# Tuning a nanobody against the regulatory protein TetR

The target was a bacterial regulatory protein of the TetR family. Its binding site was mostly helical, with some neighboring loops, and mixed aromatic and aliphatic side chains with charged ones. All structures and binding outcomes here were computed, not measured.

Target sequence: MLAEIGEGVHSGSGRGRPRSEASQAAVLAATTELLKETSLRDLSIEAIARKAGVGKLTIYRWWPSKAYVALDAVMYSMRKNVVPPDTGSAERDFALHLRSVIRFYTGPVGRTFRQLLAEGQNDPEFGEVFLQRFLMPRREVIESIWKRGVDRGDIKSDLAMDTVLDLISGPMIFRLLTGHAPLSDAQADALIAGAFRGVGKEPARPTVKGKR

Starting nanobody: QVQLQESGGGLVQPGGSLRLSCAASGLTFRVYAMGWFRQAPGKEREFVAMIASGGPGTDYADSVKGRFTISRDNGKNTVYLQMDSLKPEDTAVYYCAAIRDPVISYSDPSEWDSWGQGTQVTVSS

The predicted pose of the binder on its target:
């Protein structure tokens, strides 16, 4: 992921990376590595600066606090997962998407995600940044799944998009925050199937398949 | 819908000054990084300047450093480019750009989400 931003990519062309761009890349790479081993609470700007090979003032030039650095590091690591599935079925596309998101949030960054959400409750300015830079773009990615579903007739056209997207994502977020139930591929499928009984064109009649 | 509208372009003599403005709408402006790019006839769009959303951070292309100043007014949803000591090689269409995601490759035009229509700056005697 971040290895592609390394110094060896730019040679001999006169089109090398601006100094600040390289410094920011180094900071995000260092933060990503530190977050594998430490929580946001224990993360320090000094540790980031040392690992990235920059001064603390360089970091504060671009980020008001470690929460902003951590947010950007998490967001950058998630960019590879922004292409929504397009299988021809909204239910299948949401299930595949939810499985991918669950794998990401149950990995090293899940702790950081919960702590960033909590930071937004304590600091409304950061909360707005988190909403606009992290949450809203992720919703926009899956809006295309919803739109295709409505166009194909997979999803009721009279249900508000925000209601449908909340039903898709909300239970996963609730379990992530509370830990009261498992998050797995099977649980993603079950959550989506349950949501589609409410948002799908017609409720499924009971069958012998799968749920037994 | 993010909309960006540049203004302030025009004709100036070498050594002159010009101030570009870019008014933004359809967004929560303060969470966007803002940038200026330019494109001369027959050339690719190139980075000029950027300003971070959250901190005081700015950066400039080497060719304009010390002559151009980017600033923003979050109360007016506007980003500015003050251009001093203008040279004929600064002649180009100047574009305002905005991005919500982390911008660690901000000198790359393909990393930016939203663009204005552009405003012409011509430096000629």
């Amino acid at each position: 992921m971040l290895a592609e931003i390394g110094e060896g990519v730019h040679s001999g062309s006169g089109r090398g990376r601006p100094r600040s761009e390289a410094s920011q890349a180094a900071v995000l790479a260092a933060t990503t590595e530190l977050l594998k081993e430490t929580s946001l609470r224990d993360l320090s700007i000094e540790a980031i600066a040392r690992k990235a090979g920059v001064g603390k003032l360089t970091i504060y030039r671009w980020w008001p606090s470690k929460a902003y650095v951590a947010l950007d590091a998490v967001m950058y690591s998630m960019r590879k997962n922004v292409v929504p599935p397009d299988t021809g079925s909204a239910e299948r596309d949401f299930a595949l998407h939810l499985r991918s998101v669950i794998r990401f949030y149950t990995g090293p960054v899940g702790r950081t995600f919960r702590q960033l959400l909590a930071e937004g409750q304590n600091d409304p300015e950061f909360g707005e940044v988190f909403l606009q830079r992290f949450l809203m773009p992720r919703r926009e990615v899956i809006e295309s799944i919803w739109k295709r579903g409505v166009d194909r007739g997979d999803i009721k056209s009279d249900l508000a998009m925000d209601t449908v997207l909340d039903l898709i994502s909300g239970p996963m977020i609730f379990r992530l925050l509370t830990g009261h139930a498992p998050l797995s591929d099977a649980q993603a499928d079950a959550l989506i199937a349950g949501a589609f009984r409410g948002v799908g064109k017609e409720p499924a009649r009971p069958t012998v398949k799968g749920k037994r | 819908q993010v909309q960006l509208q540049e203004s302030g372009g025009g004709l100036v003599q070498p050594g002159g000054s010009l101030r570009l403005s870019c008014a933004a709408s359809g967004l929560t402006f303060r969470v966007y990084a803002m940038g200026w790019f330019r494109q001369a006839p027959g050339k690719e769009r190139e980075f000029v300047a950027m300003i971070a959303s959250g901190g005081p951070g700015t950066d400039y292309a080497d060719s304009v450093k010390g002559r151009f100043t980017i600033s923003r007014d979050n109360g007016k949803n506007t980003v500015y480019l003050q251009m001093d000591s203008l040279k004929p090689e600064d002649t180009a269409v100047y574009y305002c750009a905005a991005i919500r995601d982390p911008v660690i490759s901000y000198s790359d035009p393909s990393e930016w989400d939203s663009w204005g229509q552009g405003t012409q700056v011509t430096v000629s005697s």

Numbering runs sequentially along each chain, not by an antibody scheme. In the starting model, the nanobody's CDR1 lay against TetR's V129, Q132 and R133, and CDR2 met R61 and W62. CDR3 stretched from the target's E21 past M75 and Y76 to E140. Each candidate made substitutions in the nanobody and was compared with the parent sequence, the best design up to that point.

## I104L/Y106A

The binder with I104L/Y106A was predicted to be a far weaker hit than the parent sequence. In CDR3, I104 had rested against TetR's Q24, L28 and Y76, while Y106 hydrogen-bonded with the target's E21. The candidate could not be placed reliably. Reshaping one side chain and removing a nearby ring may have unsettled the loop, but their effects could not be separated.

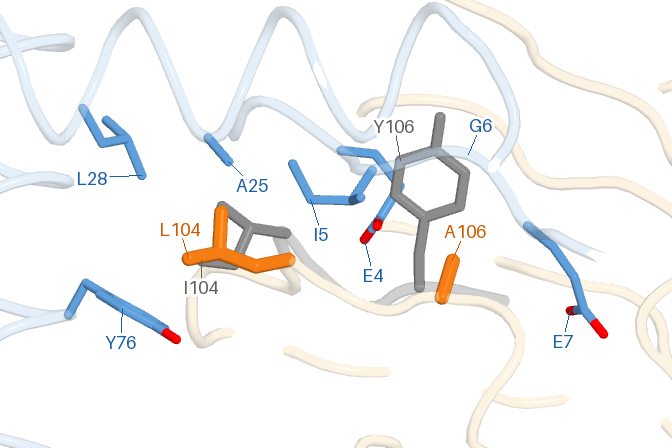
I104L/Y106A near TetR's A25, L28 and Y76, with old side chains in gray, new ones in orange and target residues in blue. Throughout, dashed lines are the polar contacts of just the one model drawn; the text follows the consensus of the predictions, so the two can differ.

## G54I/S107D

The G54I/S107D variant was expected to roughly keep the parent's affinity. In CDR2, G54 had only grazed TetR's P64, whereas isoleucine reached P64, Y68 and V129. In CDR3, aspartate gained a salt bridge to the target's R17, but gave up serine's side-chain hydrogen bond to E21 and put a negative charge beside that glutamate. Gains and costs may have canceled, and the parent was retained.

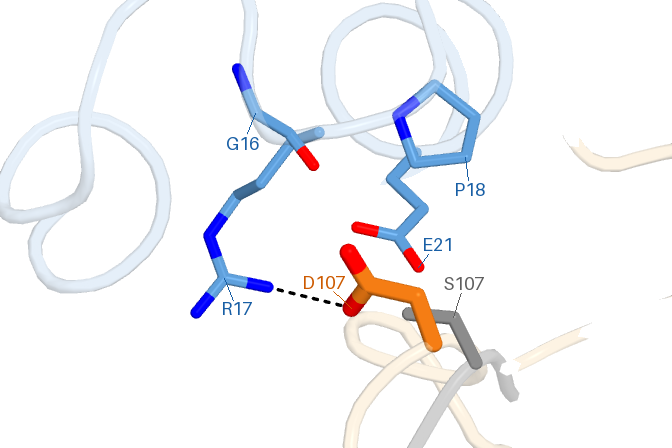
S107D beside TetR's R17, P18 and E21.

## D101W

Predicted affinity after D101W stood above that of the parent sequence. The CDR3 aspartate had made only marginal contact with TetR's M75 and R133. Tryptophan lay against M75, M78 and K80 and hydrogen-bonded to the M75 backbone. Methionines and the aliphatic stem of lysine are good partners for an indole ring, which probably explained the gain. D101W was carried forward.

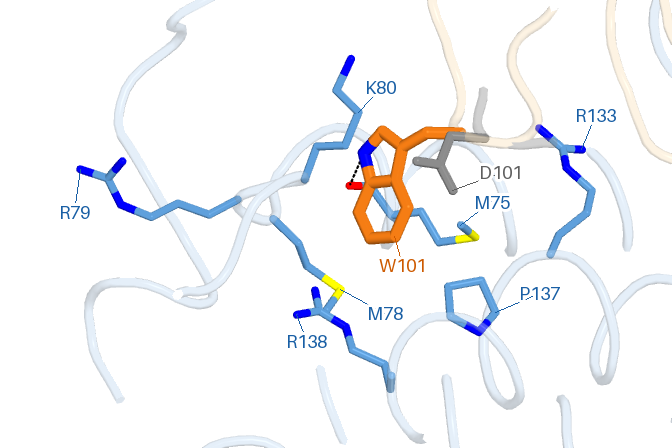
D101W among TetR's M75, M78 and K80.

## I104L

Against the target, the I104L variant performed far worse in the model than the parent sequence. Leucine kept isoleucine's contacts with TetR's Q24, A25, L28 and Y76, but lost E21. Farther away, the binder's V31 left the target's V129, and its R100 lost hydrogen bonds to Q132 and R133. The local change looked too small to explain the drop, so moving the side chain's branch point may have shifted how the whole binder sat.

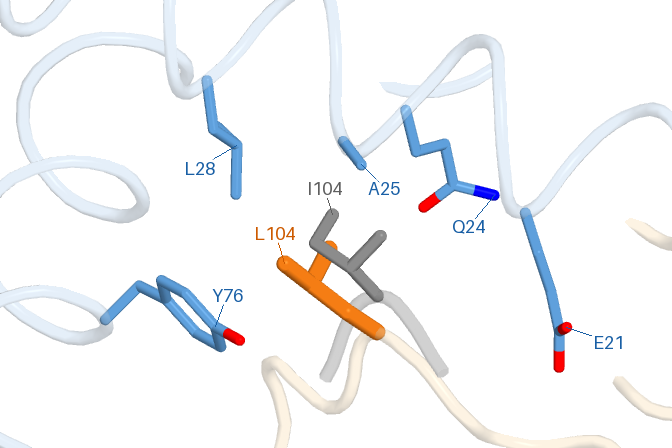
I104L against TetR's E21, Q24, A25, L28 and Y76.

## W101G

The binder bearing W101G was predicted to underperform the parent sequence by a wide margin, and no dependable complex emerged. Glycine removed the ring that had covered TetR's M75, M78 and K80. Because the starting design had docked with aspartate here, extra flexibility in CDR3 may also have contributed.

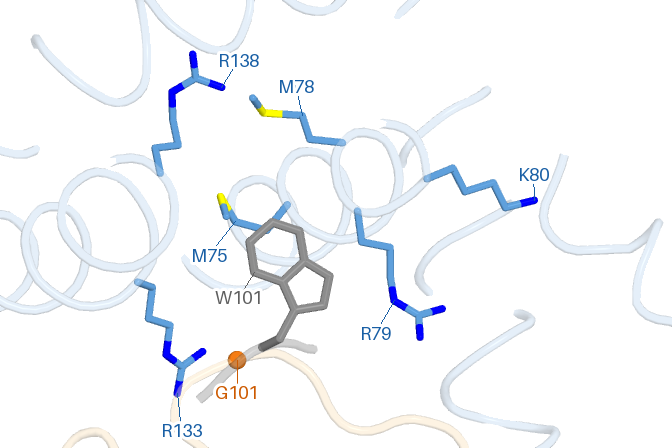
W101G near TetR's M75, M78 and K80.

## Y106H/E111W

The binder with Y106H/E111W was a weaker predicted hit than the parent sequence. Histidine hydrogen-bonded to TetR's S20 but lacked tyrosine's bond to the E21 backbone. Also in CDR3, tryptophan settled against the target's K80, which E111 had hardly reached. Meanwhile the binder's I104 lost touch with E21 and A25, suggesting that the new contacts came at the expense of the existing fit.

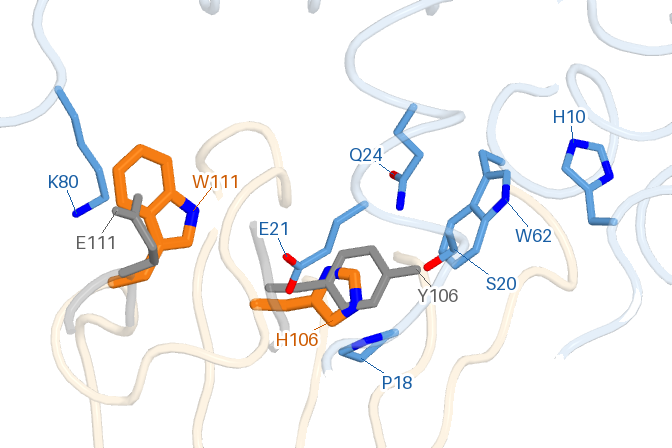
Y106H/E111W with TetR's S20, E21 and K80.

## G55R/P102Q

The G55R/P102Q variant was expected to lose much of its affinity for the target, and its placement was uncertain. G55 in CDR2 had skimmed TetR's R61, W62 and P64, while P102 in CDR3 had sat against D72, M75 and Y76. Arginine brought bulk and positive charge toward R61, and glutamine replaced a rigid ring with a flexible polar chain. Either could have been disruptive.

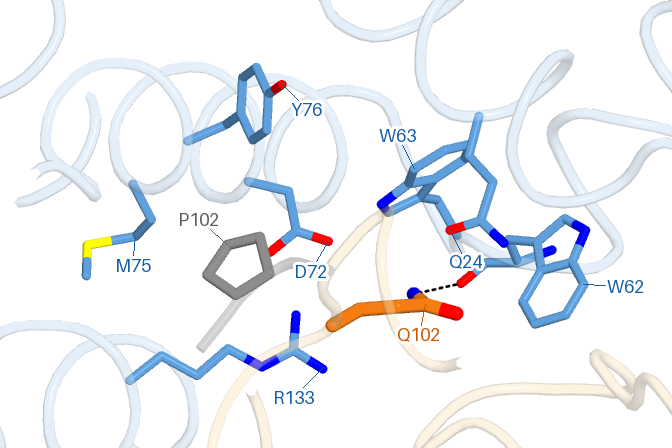
P102Q near TetR's D72, M75 and Y76.

## I104S/E111S

Modelled affinity after I104S/E111S stood far below that of the parent sequence, with no trustworthy binding mode. Serine was a small, polar replacement for an isoleucine that had nestled among TetR's A25, L28 and Y76. E111 had been only peripheral to the target's K80, making position 104 the likelier cause, though the pairing left that unproven.

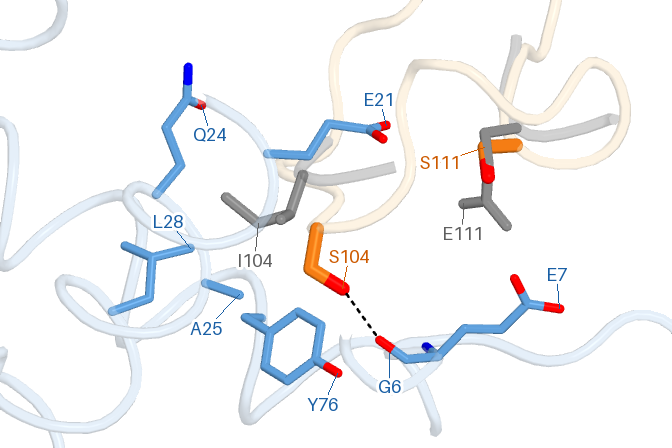
I104S/E111S, with TetR's E21, A25, L28 and Y76.

## G54W/I104L

Against the target, the G54W/I104L variant was predicted to perform better than the parent sequence. Where glycine had only brushed TetR's P64, tryptophan spread across W63, P64, Y68, D72, V129 and R133. The binder's V31 and S53 gained hydrogen bonds to R133, although R100 lost its bonds to Q132 and R133. Leucine at 104 kept the target's A25 and Y76 and picked up I5, while leaving E21, Q24 and L28.

I104L alone had fared badly on this same parent, so the improvement could be traced to G54W. Its broad ring probably filled a largely hydrophobic patch that glycine had left open. Both substitutions were carried forward.

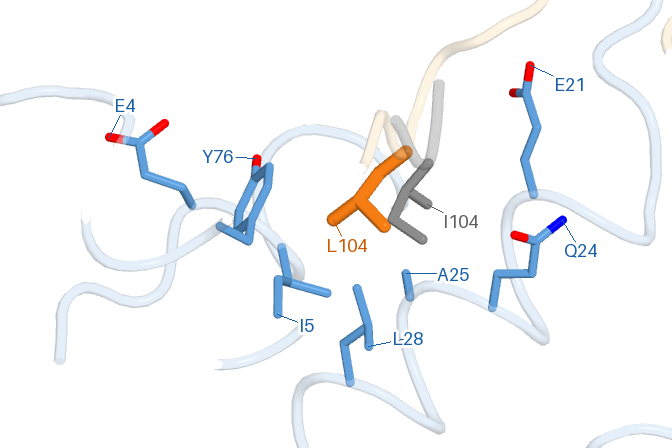
I104L with TetR's I5, A25, L28 and Y76.

## T58S/L104V

The binder bearing T58S/L104V outperformed the parent sequence in the prediction. In CDR2, serine preserved threonine's backbone hydrogen bond to TetR's R61. Valine kept the target's A25 and Y76 and exchanged I5 for E21, and the binder's W101 regained contact with M78. Like the original isoleucine, valine branches close to the backbone, which may have suited this spot better than leucine did. Neither substitution was tested alone, and both entered the parent sequence.

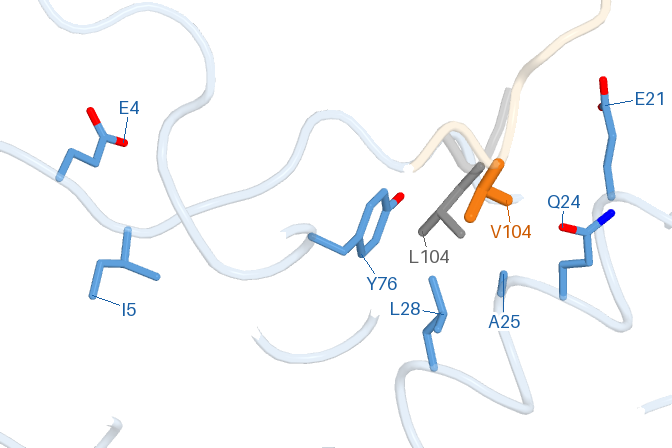
L104V beside TetR's E21, A25 and Y76.

## T28W

The binder with T28W was computed to be a hit comparable to the parent sequence. In CDR1, threonine already touched and hydrogen-bonded to TetR's Q132. Tryptophan did the same and also reached E128. These polar neighbors apparently offered a large ring little reward, and T28 stayed.

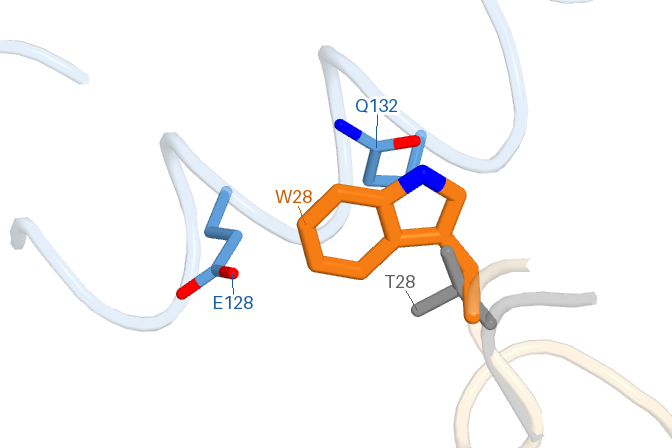
T28W beside TetR's E128 and Q132.

## V103R/Y106R

The V103R/Y106R variant was predicted to suffer a large loss of affinity. V103 in CDR3 had been at the fringe of TetR's Q24, and arginine there found no lasting partner. Arginine at 106 hydrogen-bonded to Q24 but gave up tyrosine's contact with P18 and its bond to the E21 backbone. It also approached the target's R133, so charge repulsion may have compounded the lost packing.

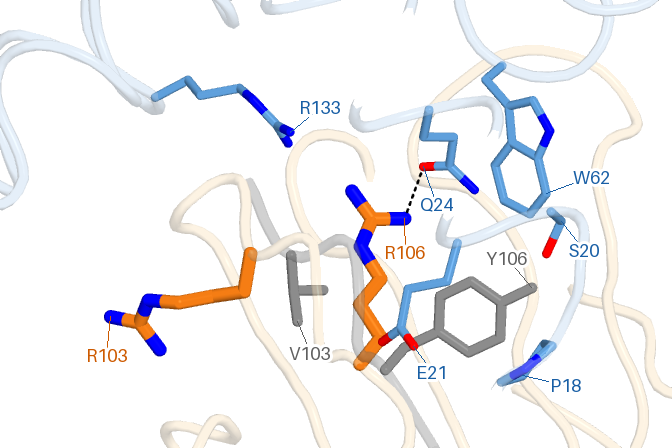
V103R/Y106R with TetR's P18, E21, Q24 and R133.

## S105R/D113T

Expected affinity after S105R/D113T stood below that of the parent sequence. S105 had lightly touched TetR's H10 and E21, and arginine there placed a positive charge near R17. At the end of CDR3, threonine removed D113's salt bridge to the target's K80, and the binder's W101 slipped off M78 and K80. Both substitutions looked electrostatically unfavorable, so neither could take sole blame.

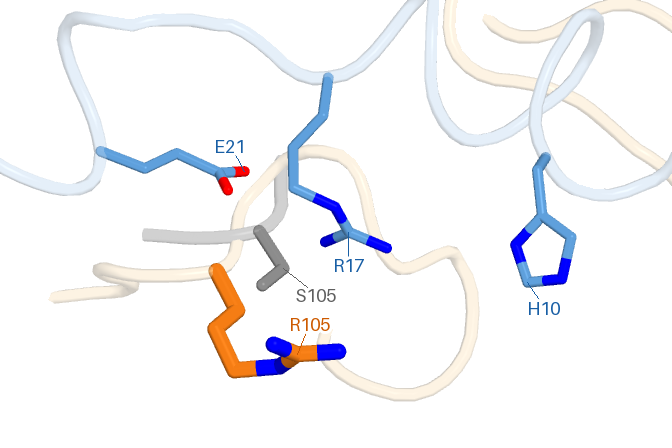
S105R near TetR's H10, R17 and E21.

## G55P

Against the target, the G55P variant performed far worse in the model than the parent sequence and found no convincing placement. Glycine had made only slight contact with TetR's R61, so lost contacts did not explain the result. CDR2 may need a backbone shape or close approach that glycine alone allows, which would also fit the outcome of G55R/P102Q.

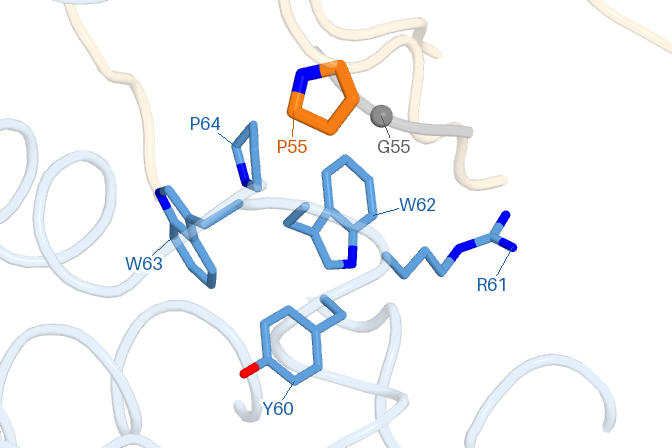
G55P near TetR's R61, W62 and P64.

## W54L/W101D

The binder bearing W54L/W101D was predicted to underperform the parent sequence. Leucine still reached TetR's P64, Y68 and V129, but not W63, D72 or R133. Aspartate at 101 left M78 and K80 and only skirted M75. The decline fitted the earlier gains from both tryptophans, though it did not show which loss mattered more.

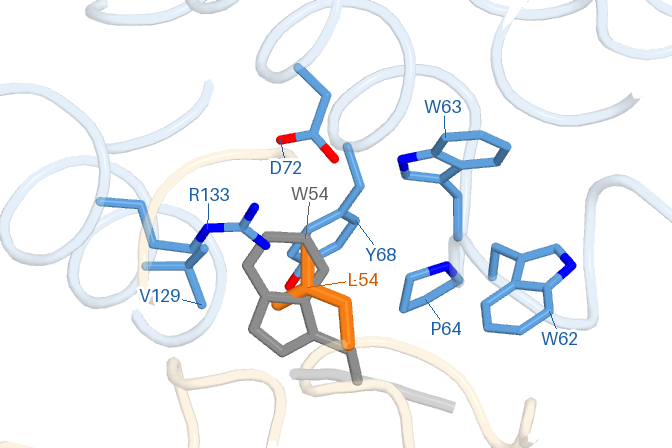
W54L among TetR's W63, P64, Y68, V129 and R133.

## S107L

The binder with S107L was a weaker modelled hit than the parent sequence. Leucine maintained the contact with TetR's P18 and the backbone hydrogen bond to E21, but could not replace serine's side-chain bond to that glutamate. The binder's V104 also lost E21. A small hydrogen-bond donor seemed to suit this charged neighbor better than a hydrophobic group.

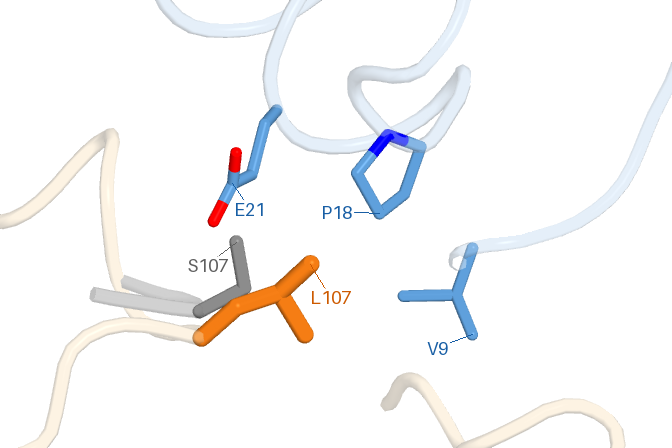
S107L beside TetR's P18 and E21.

## The resulting design

The best design overall came from the T58S/L104V candidate and differed from the start by G54W/T58S/D101W/I104V. It was predicted to bind far better than the starting nanobody, with a confidently modelled interface.

Final nanobody: QVQLQESGGGLVQPGGSLRLSCAASGLTFRVYAMGWFRQAPGKEREFVAMIASWGPGSDYADSVKGRFTISRDNGKNTVYLQMDSLKPEDTAVYYCAAIRWPVVSYSDPSEWDSWGQGTQVTVSS

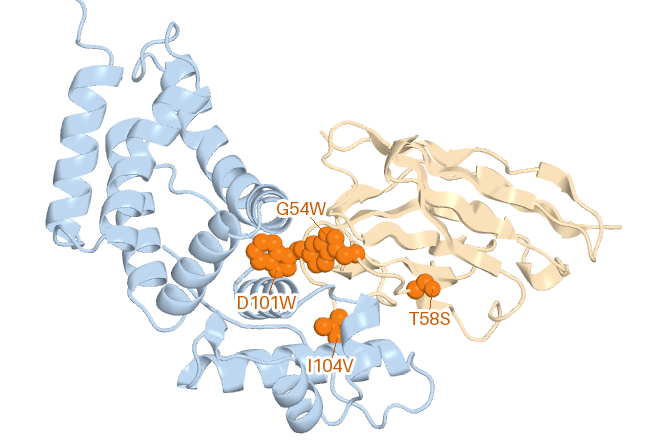
The whole final complex, with TetR in pale blue, the nanobody in pale orange and side chains that differ from the start as orange spheres.

## What TetR wants from a binder

The predictions favored large aromatic side chains at two binder positions: W54 against the target's W63, P64, Y68 and V129, and W101 against M75, M78 and K80. The same ring at position 28, among polar neighbors, brought no clear benefit. Position 104 appeared to prefer a β-branched hydrophobic residue facing TetR's A25 and Y76, with leucine succeeding only alongside W54.

Around these anchors, the models favored keeping the binder's Y106 and S107 to hydrogen-bond with the target's E21, and G55 and P102, probably for loop shape. The support for Y106 and P102 came only from paired substitutions. The best model also held TetR's R61 through the CDR2 backbone, with salt bridges from the binder's R100 to E140 and from its D113 to K80.

The predictions argued against proline at 55, glycine at 101 and leucine at 107. More tentatively, they disfavored a small polar residue at 104 and new positive charges near TetR's R17, R61 or R133.